# Fitting a nanobody to the phosducin domain of phosducin-like protein 2

The site on the phosducin domain of Drosophila melanogaster phosducin-like protein 2 mixes aromatic and aliphatic side chains with polar groups and exposed backbone. A binder has to cover the greasy parts without stranding the polar ones, which need new hydrogen-bond partners once water is pushed aside.

Target sequence: QRDKKIDDMSLDELDELEDSEDEAVLEQYRQRRIAEMRATAEKARFGSVREISGQDYVNEVTKAGEGIWVVLHLYANGVPLCALIHHHMQQLAVRFPQTKFVRSVATTCIPNFPEKNLPTIFIYHEGALRKQYIGPLELRGDKLTAEELEFMLGQAGAVPT

Starting nanobody (VHH): EVQLVESGGGLVQPGGSLTLSCAASGFTERHPIRAWYRQAPGKKRELVAYIIVGGITNYMKSVKGRFTISRDNAKNSVYLQMNSLRAEDTAVYYCAAGIIGGEPDYWGQGTLVTVSS

The predicted pose of the binder on its target:
């Protein structure tokens, strides 16, 4: 009964109870709240497009963490639409620091991945592929705007709409 | 967890055709790419073809135009249609999954294809 109300208290409210309640119980709740706050802050800390390679894929993409959305851009140097996608994603990564944006040269991840299918965007949530955009046609070619990319990512769930 | 079972191998004459099948059980959401590899005697195992969820395919040069990879999501199966077979296509063919980021995580036991007159 009393314990249910203490679960809803902030760290500041828990500190006010220090002298009036069971200290061991209050410290347990305080430590749980600190852990929850750290987990939330870690989710909010991306903020840029991280360069990875195929050897990093599991750790950076499929095991990125509970609740984490990952937007993976597979690219090749010298493909203009890949450069455009990267430019837009850099802007979106700053705006949506809770979303993990990564990119990789495609052939490090998938052997012989055809350049005609680049850029490719894979969107993951908790290790599961939720959406894919493969090649220039699905990404509107060189007319793609950051707003259009944001909308596409939002439709997939990767950023708030 | 994921299990892959190939079938459809056999002896076929040059110029002939053969269809390989690979049935999968277990999860599929973490492994969007399914592939066929082959290994000829004394050679390294090599990627033959792959298919991504959504139907995008890729083939090694020597089989492009002759082989077709496809998938049936309802049956959780992939297929390799092999046409215009040549002696150099003789190999054990393996179905594979989990190929993003390096060596496949899951392999079938393999099915032998022999192309001989």
């Amino acid at each position: 009964q009393r314990d249910k109300k203490i679960d809803d208290m902030s760290l500041d409210e828990l500190d006010e109870l220090e002298d009036s309640e069971d200290e061991a119980v209050l410290e347990q709740y305080r430590q749980r709240r600190i852990a929850e706050m750290r987990a939330t802050a870690e989710k909010a800390r991306f903020g840029s497009v991280r360069e990875i390679s195929g050897q990093d894929y599991v750790n950076e993409v499929t095991k990125a963490g509970e609740g984490i959305w990952v937007v993976l851009h597979l690219y090749a140097n010298g493909v203009p639409l890949c450069a455009l996608i990267h430019h837009h994603m850099q802007q979106l990564a700053v705006r949506f620091p809770q979303t993990k944006f990564v990119r990789s040269v495609a052939t490090t991840c998938i052997p012989n991945f055809p350049e005609k299918n680049l850029p490719t965007i894979f969107i993951y949530h908790e290790g599961a592929l939720r959406k894919q955009y493969i090649g220039p046609l699905e990404l509107r070619g060189d007319k793609l705007t950051a707003e259009e990319l944001e909308f596409m990512l939002g439709q997939a769930g990767a950023v708030p709409t | 967890e994921v299990q892959l079972v190939e079938s459809g191998g056999g002896l076929v004459q040059p110029g002939g055709s053969l269809t390989l099948s690979c049935a999968a059980s277990g999860f599929t959401e973490r492994h969007p790419i399914r592939a066929w590899y082959r290994q000829a005697p004394g050679k390294k195992r090599e990627l033959v073809a792959y298919i991504i969820v959504g139907g995008i395919t890729n083939y090694m040069k020597s089989v492009k135009g002759r082989f077709t990879i496809s998938r049936d999501n309802a049956k959780n199966s992939v297929y390799l249609q092999m046409n215009s077979l040549r002696a150099e296509d003789t190999a054990v063919y393996y179905c594979a999954a989990g190929i993003i980021g390096g060596e496949p995580d899951y392999w079938g036991q393999g099915t032998l294809v022999t192309v001989s007159s």

All structures and effects on binding described here are computed predictions, and none comes from a laboratory measurement. Numbering runs sequentially along each chain, with no antibody scheme. Each design is made from and compared with the baseline, meaning the best design so far.

## CDR3 and CDR1

The first design has aspartate in place of Ile99, leucine in place of Ile100 and serine in place of Gly101. Should the binder carry these CDR3 substitutions, its predicted affinity will hold about steady.

Asp99 meets the target's Tyr57, and Leu100 extends its reach to target Ile110 and Phe122. Ser101, however, gives up the main-chain hydrogen bond between Gly101 and target Cys109. Gains and losses may cancel, and the starting sequence remains the baseline.

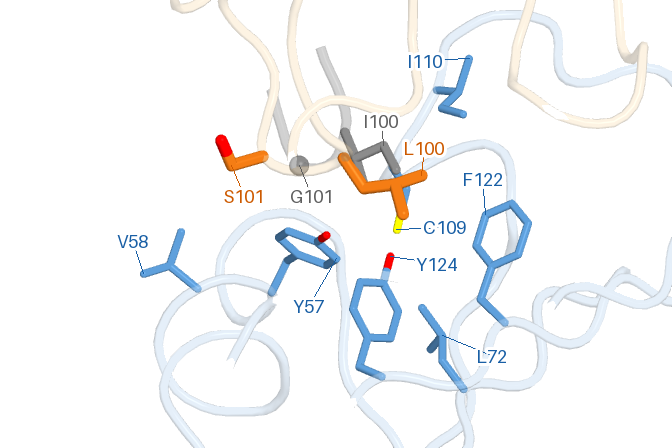
Leucine in place of Ile100 and serine in place of Gly101 near target Tyr57, Cys109 and Phe122, with old side chains gray, new ones orange and target residues blue. These views use one predicted model apiece and draw its polar contacts as dashes; the text follows the consensus of the predictions, so the two can differ.

The likely effect of asparagine in place of Pro32, in CDR1, is that predicted binding gets weaker. Proline rests against the target's Leu129, whereas the asparagine design has no reliable placement on the target. Proline offers a nonpolar ring and a restrained backbone, and losing either could matter. Pro32 stays.

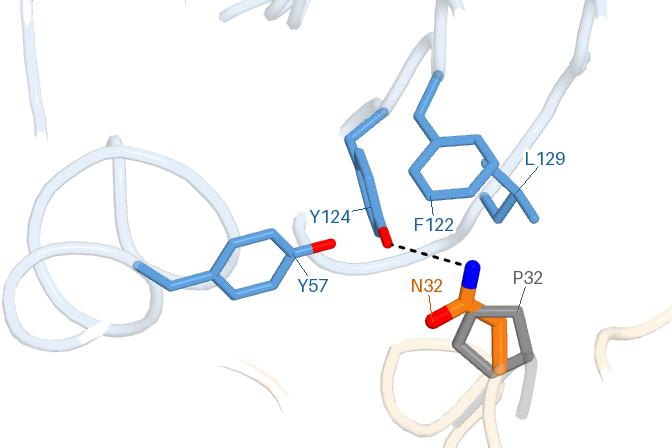
Asparagine in place of Pro32, with target Tyr57, Phe122, Tyr124 and Leu129.

In silico, serine in place of Gly101 on its own should lower affinity for the target. Glycine bonds to the backbone of target Cys109, but the serine complex is too uncertain for its contacts to be read. Glycine may allow a loop shape that is harder to adopt with a side chain. The baseline is unchanged.

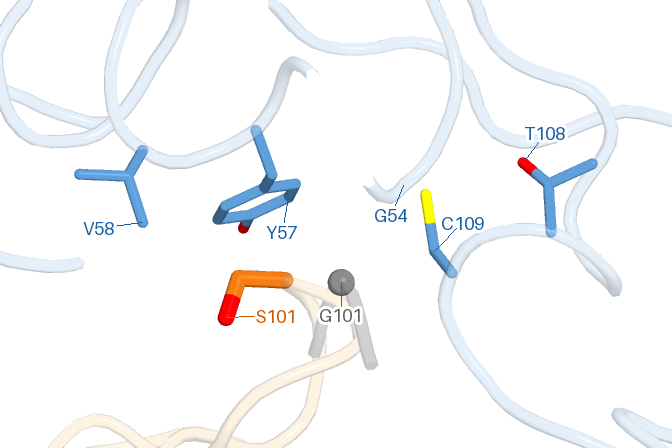
Serine in place of Gly101, with target Gly54, Tyr57 and Cys109.

Where CDR1 has isoleucine in place of Thr28 and serine in place of Arg30, the binder's predicted affinity slips. Neither residue at position 28 makes a lasting contact. Arg30 lies against target Gly127, which the much shorter serine only grazes, and nonpolar contacts shift elsewhere, with binder Ile33 leaving target Ile110. Lost reach is a plausible cause, though this pair cannot separate the substitutions. Neither is kept.

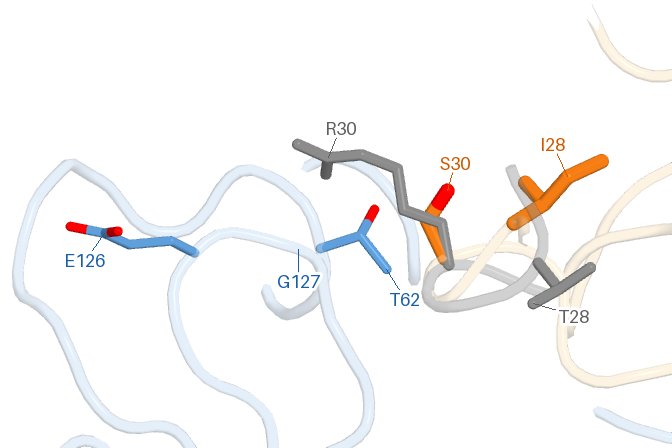
Serine in place of Arg30 and isoleucine in place of Thr28, with target Thr62, Glu126 and Gly127.

## CDR2 and the loop around target Ile110

Should the binder carry glutamine in place of Tyr50, its affinity is predicted to fall sharply. The tyrosine sits against target Ile110, and with glutamine no trustworthy bound arrangement emerges. A flexible, polar amide is probably a poor stand-in for a broad ring covering a hydrocarbon side chain. Tyr50 stays.

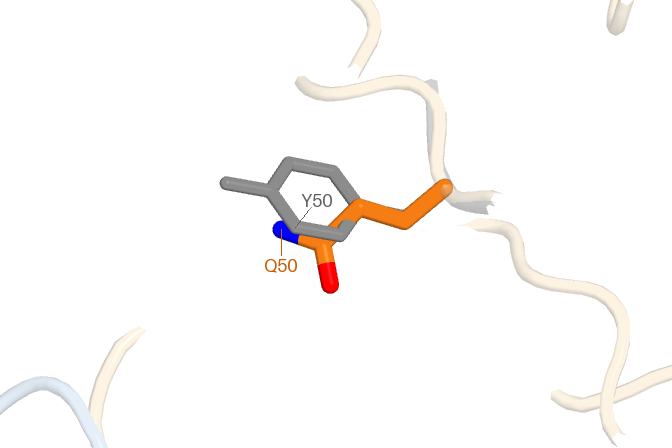
Glutamine in place of Tyr50, with the old binder laid onto the new pose and no target residue near enough to draw.

The likely effect of isoleucine in place of Thr28 together with leucine in place of Ile52 is that predicted binding gets weaker. In the baseline, Ile52 touches target Phe113, while Thr28 has no steady partner. The new pose is doubtful, so contacts cannot explain the loss. Leucine's different branching could matter, but so could the CDR1 change, and both are dropped.

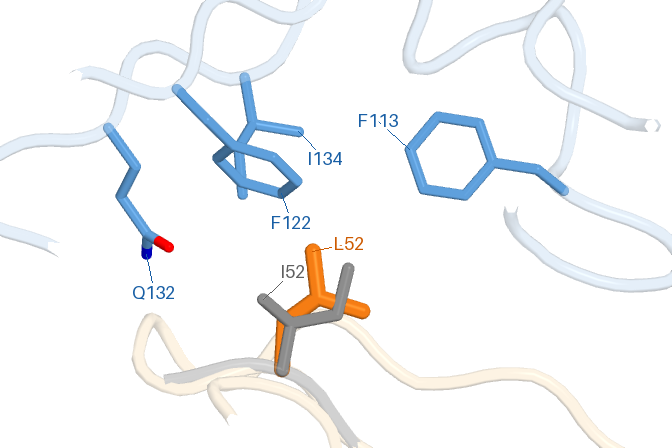
Leucine in place of Ile52, with target Phe113, Phe122, Gln132 and Ile134.

In silico, tryptophan in place of Ile52 should lower affinity. Again the binder cannot be placed with confidence, leaving the fate of the contact with target Phe113 unclear. The indole may be too bulky for the space that isoleucine occupies. The baseline keeps Ile52.

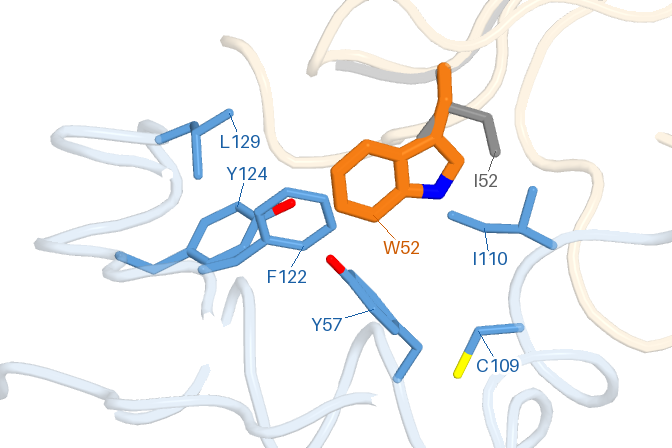
Tryptophan in place of Ile52, with the old binder laid onto the new pose and target Tyr57, Ile110 and Phe122 among the residues drawn.

## CDR3 at target Tyr57, and the CDR2 flank

Where leucine stands in place of Ile100 and serine in place of Gly101, modelled affinity is roughly preserved. Leu100 keeps target Tyr57 and trades Cys109 for Ile110 and Phe122. Ser101 leans on the same tyrosine but lacks glycine's backbone bond. Since serine alone is unfavorable, leucine appears to compensate, perhaps through wider nonpolar contact. The starting sequence is still the baseline.

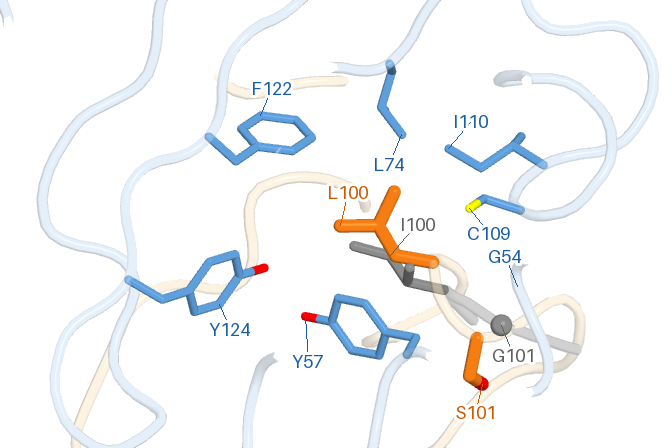
Leucine in place of Ile100 and serine in place of Gly101, with target Tyr57, Cys109, Ile110 and Phe122.

Should the binder carry serine in place of Asn58, aspartate in place of Ile99 and serine in place of Gly101, its predicted affinity will rise substantially.

Ile99 only brushes target Cys109, whereas Asp99 hydrogen-bonds to target Tyr124, a natural pairing of carboxylate and phenol. Ser101 bonds to the backbone of target Gly54 and lies against Tyr57. In CDR2, Ser58 does what asparagine does, bonding to the backbone of target Asn112 and touching Pro114.

The new tyrosine bond is an attractive explanation, but the first design also contains Asp99, without that bond or any net gain. The credit belongs to the combination, which becomes the baseline.

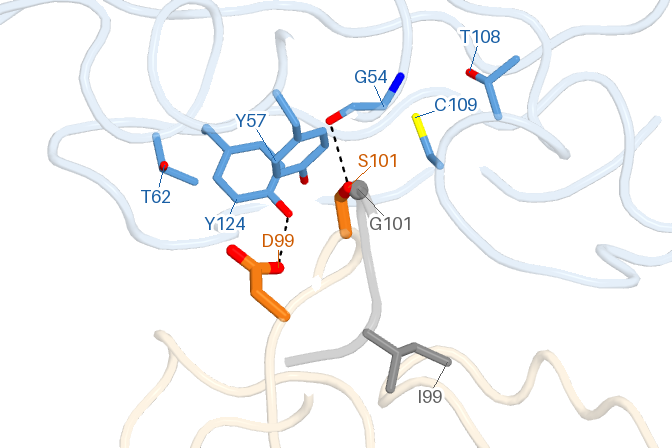
Serine in place of Gly101 and aspartate in place of Ile99, with target Gly54, Tyr57 and Tyr124.

The likely effect of glycine back in place of Ser101 is that modelled binding gets stronger. Serine's contacts with target Gly54 and Tyr57 go, but the main-chain bond to target Cys109 returns, and binder Ile100 regains its contact with that cysteine. Serine thus seems to have been a passenger, with the earlier gain coming from Ser58, Asp99 or both. Those two go forward with Gly101 as the baseline.

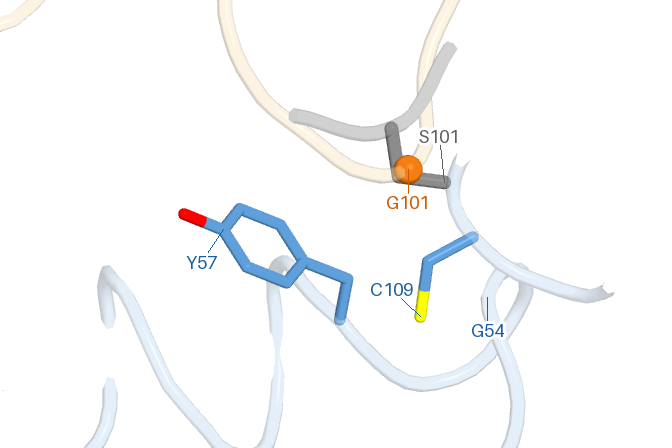
Glycine in place of Ser101, with target Gly54, Tyr57 and Cys109.

## The strands bearing target Phe122 and Gln132

In silico, leucine in place of each of Ile52, Val53 and Ile100 should lower affinity. Leu52 settles against target Phe122, Leu53 only skims Gln132, and Leu100 adds target Ile110. Binder Gly54 gains a backbone bond to target Gln132, while binder Arg30 loses target Gly127.

These contacts do not readily explain the decline, which shows that more touching surface need not mean a better fit. None of the leucines is kept.

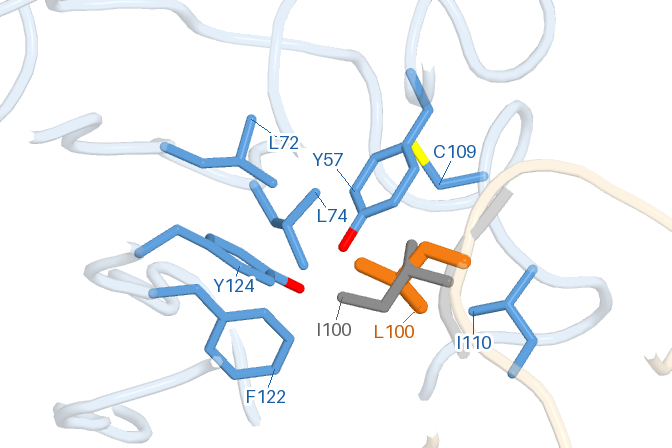
Leucine in place of Ile100, with target Tyr57, Cys109, Ile110 and Phe122.

Where leucine in place of Val53 is the only substitution, computed affinity slips slightly. Valine is at the fringe of target Leu129, Gln132 and Ile134. Leu53 makes a backbone hydrogen bond to that glutamine, and binder Glu29 engages target Ala128 and Leu129. Nothing in these contacts accounts for the small loss, and Val53 stays.

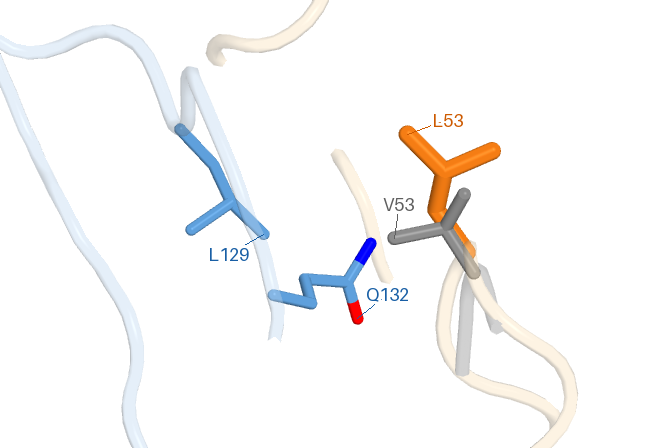
Leucine in place of Val53, with target Leu129 and Gln132.

## CDR1 along target Glu126 to Arg130

Should the binder carry aspartate in place of Glu29 and isoleucine in place of Thr57, its affinity is expected to rise. In the baseline, Glu29 hardly reaches the target. Asp29 rests on target Ala128, pairs backbone to backbone with Leu129 and forms a salt bridge with Arg130. Binder position 57, in CDR2, only grazes target Pro114 with either side chain.

The visible change is at position 29, but that does not establish which substitution is responsible. Both enter the baseline.

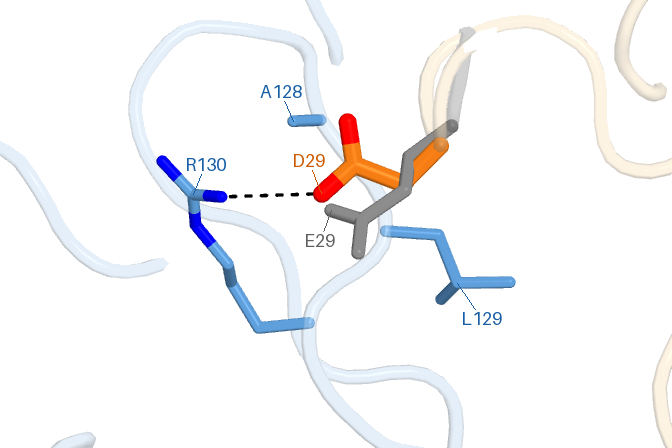
Aspartate in place of Glu29, with target Ala128, Leu129 and Arg130.

The likely effect of glutamate back in place of Asp29 is that computed binding gets neither appreciably stronger nor weaker. Glutamate loses the contact with target Ala128 but keeps the Leu129 backbone bond and the Arg130 salt bridge, so either acid can serve here.

That points to Ile57 as a contributor to the preceding gain, although its own contacts do not show how. An influence on the binder's conformation is one possibility. The baseline retains Asp29.

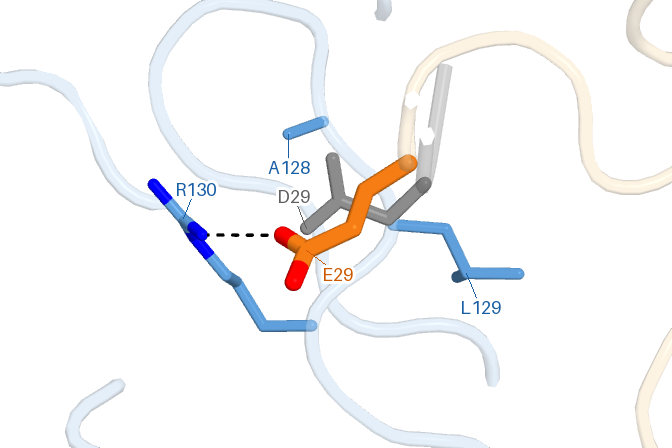
Glutamate in place of Asp29, with target Ala128, Leu129 and Arg130.

In silico, serine in place of Arg30 should lower affinity for the target. Arginine hydrogen-bonds to the backbone of target Glu126 and lies along Gly127 and Ala128, whereas serine scarcely reaches the latter two. The binder's neighboring Asp29 also loses its hold on target Ala128 and Leu129.

The long side chain probably helps seat this stretch of CDR1, which fits the earlier loss when Ser30 comes with Ile28. Arg30 stays.

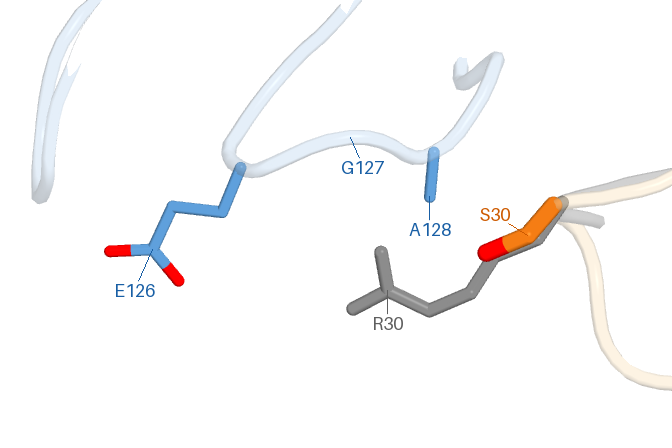
Serine in place of Arg30, with target Glu126, Gly127 and Ala128.

## The interface as a whole

The best design has aspartate in place of Glu29, isoleucine in place of Thr57, serine in place of Asn58 and aspartate in place of Ile99. It is predicted to bind far better than the starting nanobody, and its interface is modelled with confidence.

Its sequence: EVQLVESGGGLVQPGGSLTLSCAASGFTDRHPIRAWYRQAPGKKRELVAYIIVGGIISYMKSVKGRFTISRDNAKNSVYLQMNSLRAEDTAVYYCAAGDIGGEPDYWGQGTLVTVSS

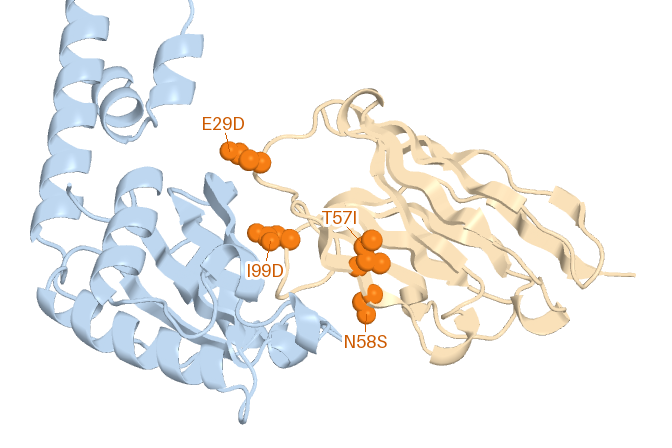
The whole final complex, with the target pale blue, the binder pale orange and side chains that differ from the start as orange spheres.

The predictions favor a nonpolar center on the binder. Tyr50 and Ile33 cover target Ile110, with the tyrosine also bonding to the backbone of target Pro111 and Phe113. Pro32 meets target Leu129, Ile56 lies against target Phe113 and Ile134, and Ile100 sits among target Tyr57, Leu74, Cys109 and Phe122.

Around that center, they favor an acid at binder position 29 facing target Arg130, arginine at 30 reaching the target backbone, and glycine at 101 pairing with target Cys109. Asp99, which bonds to target Tyr57 and Tyr124, is favored together with the small, polar Ser58, though their shares are unresolved. Isoleucine at 57 appears helpful despite little direct contact.

The predictions argue against shortening Arg30, putting polar amides in place of Pro32 or especially Tyr50, placing tryptophan at 52, or using serine at 101. Added leucines at 52, 53 and 100 bring no net predicted gain in the combinations tried, even where they add contacts.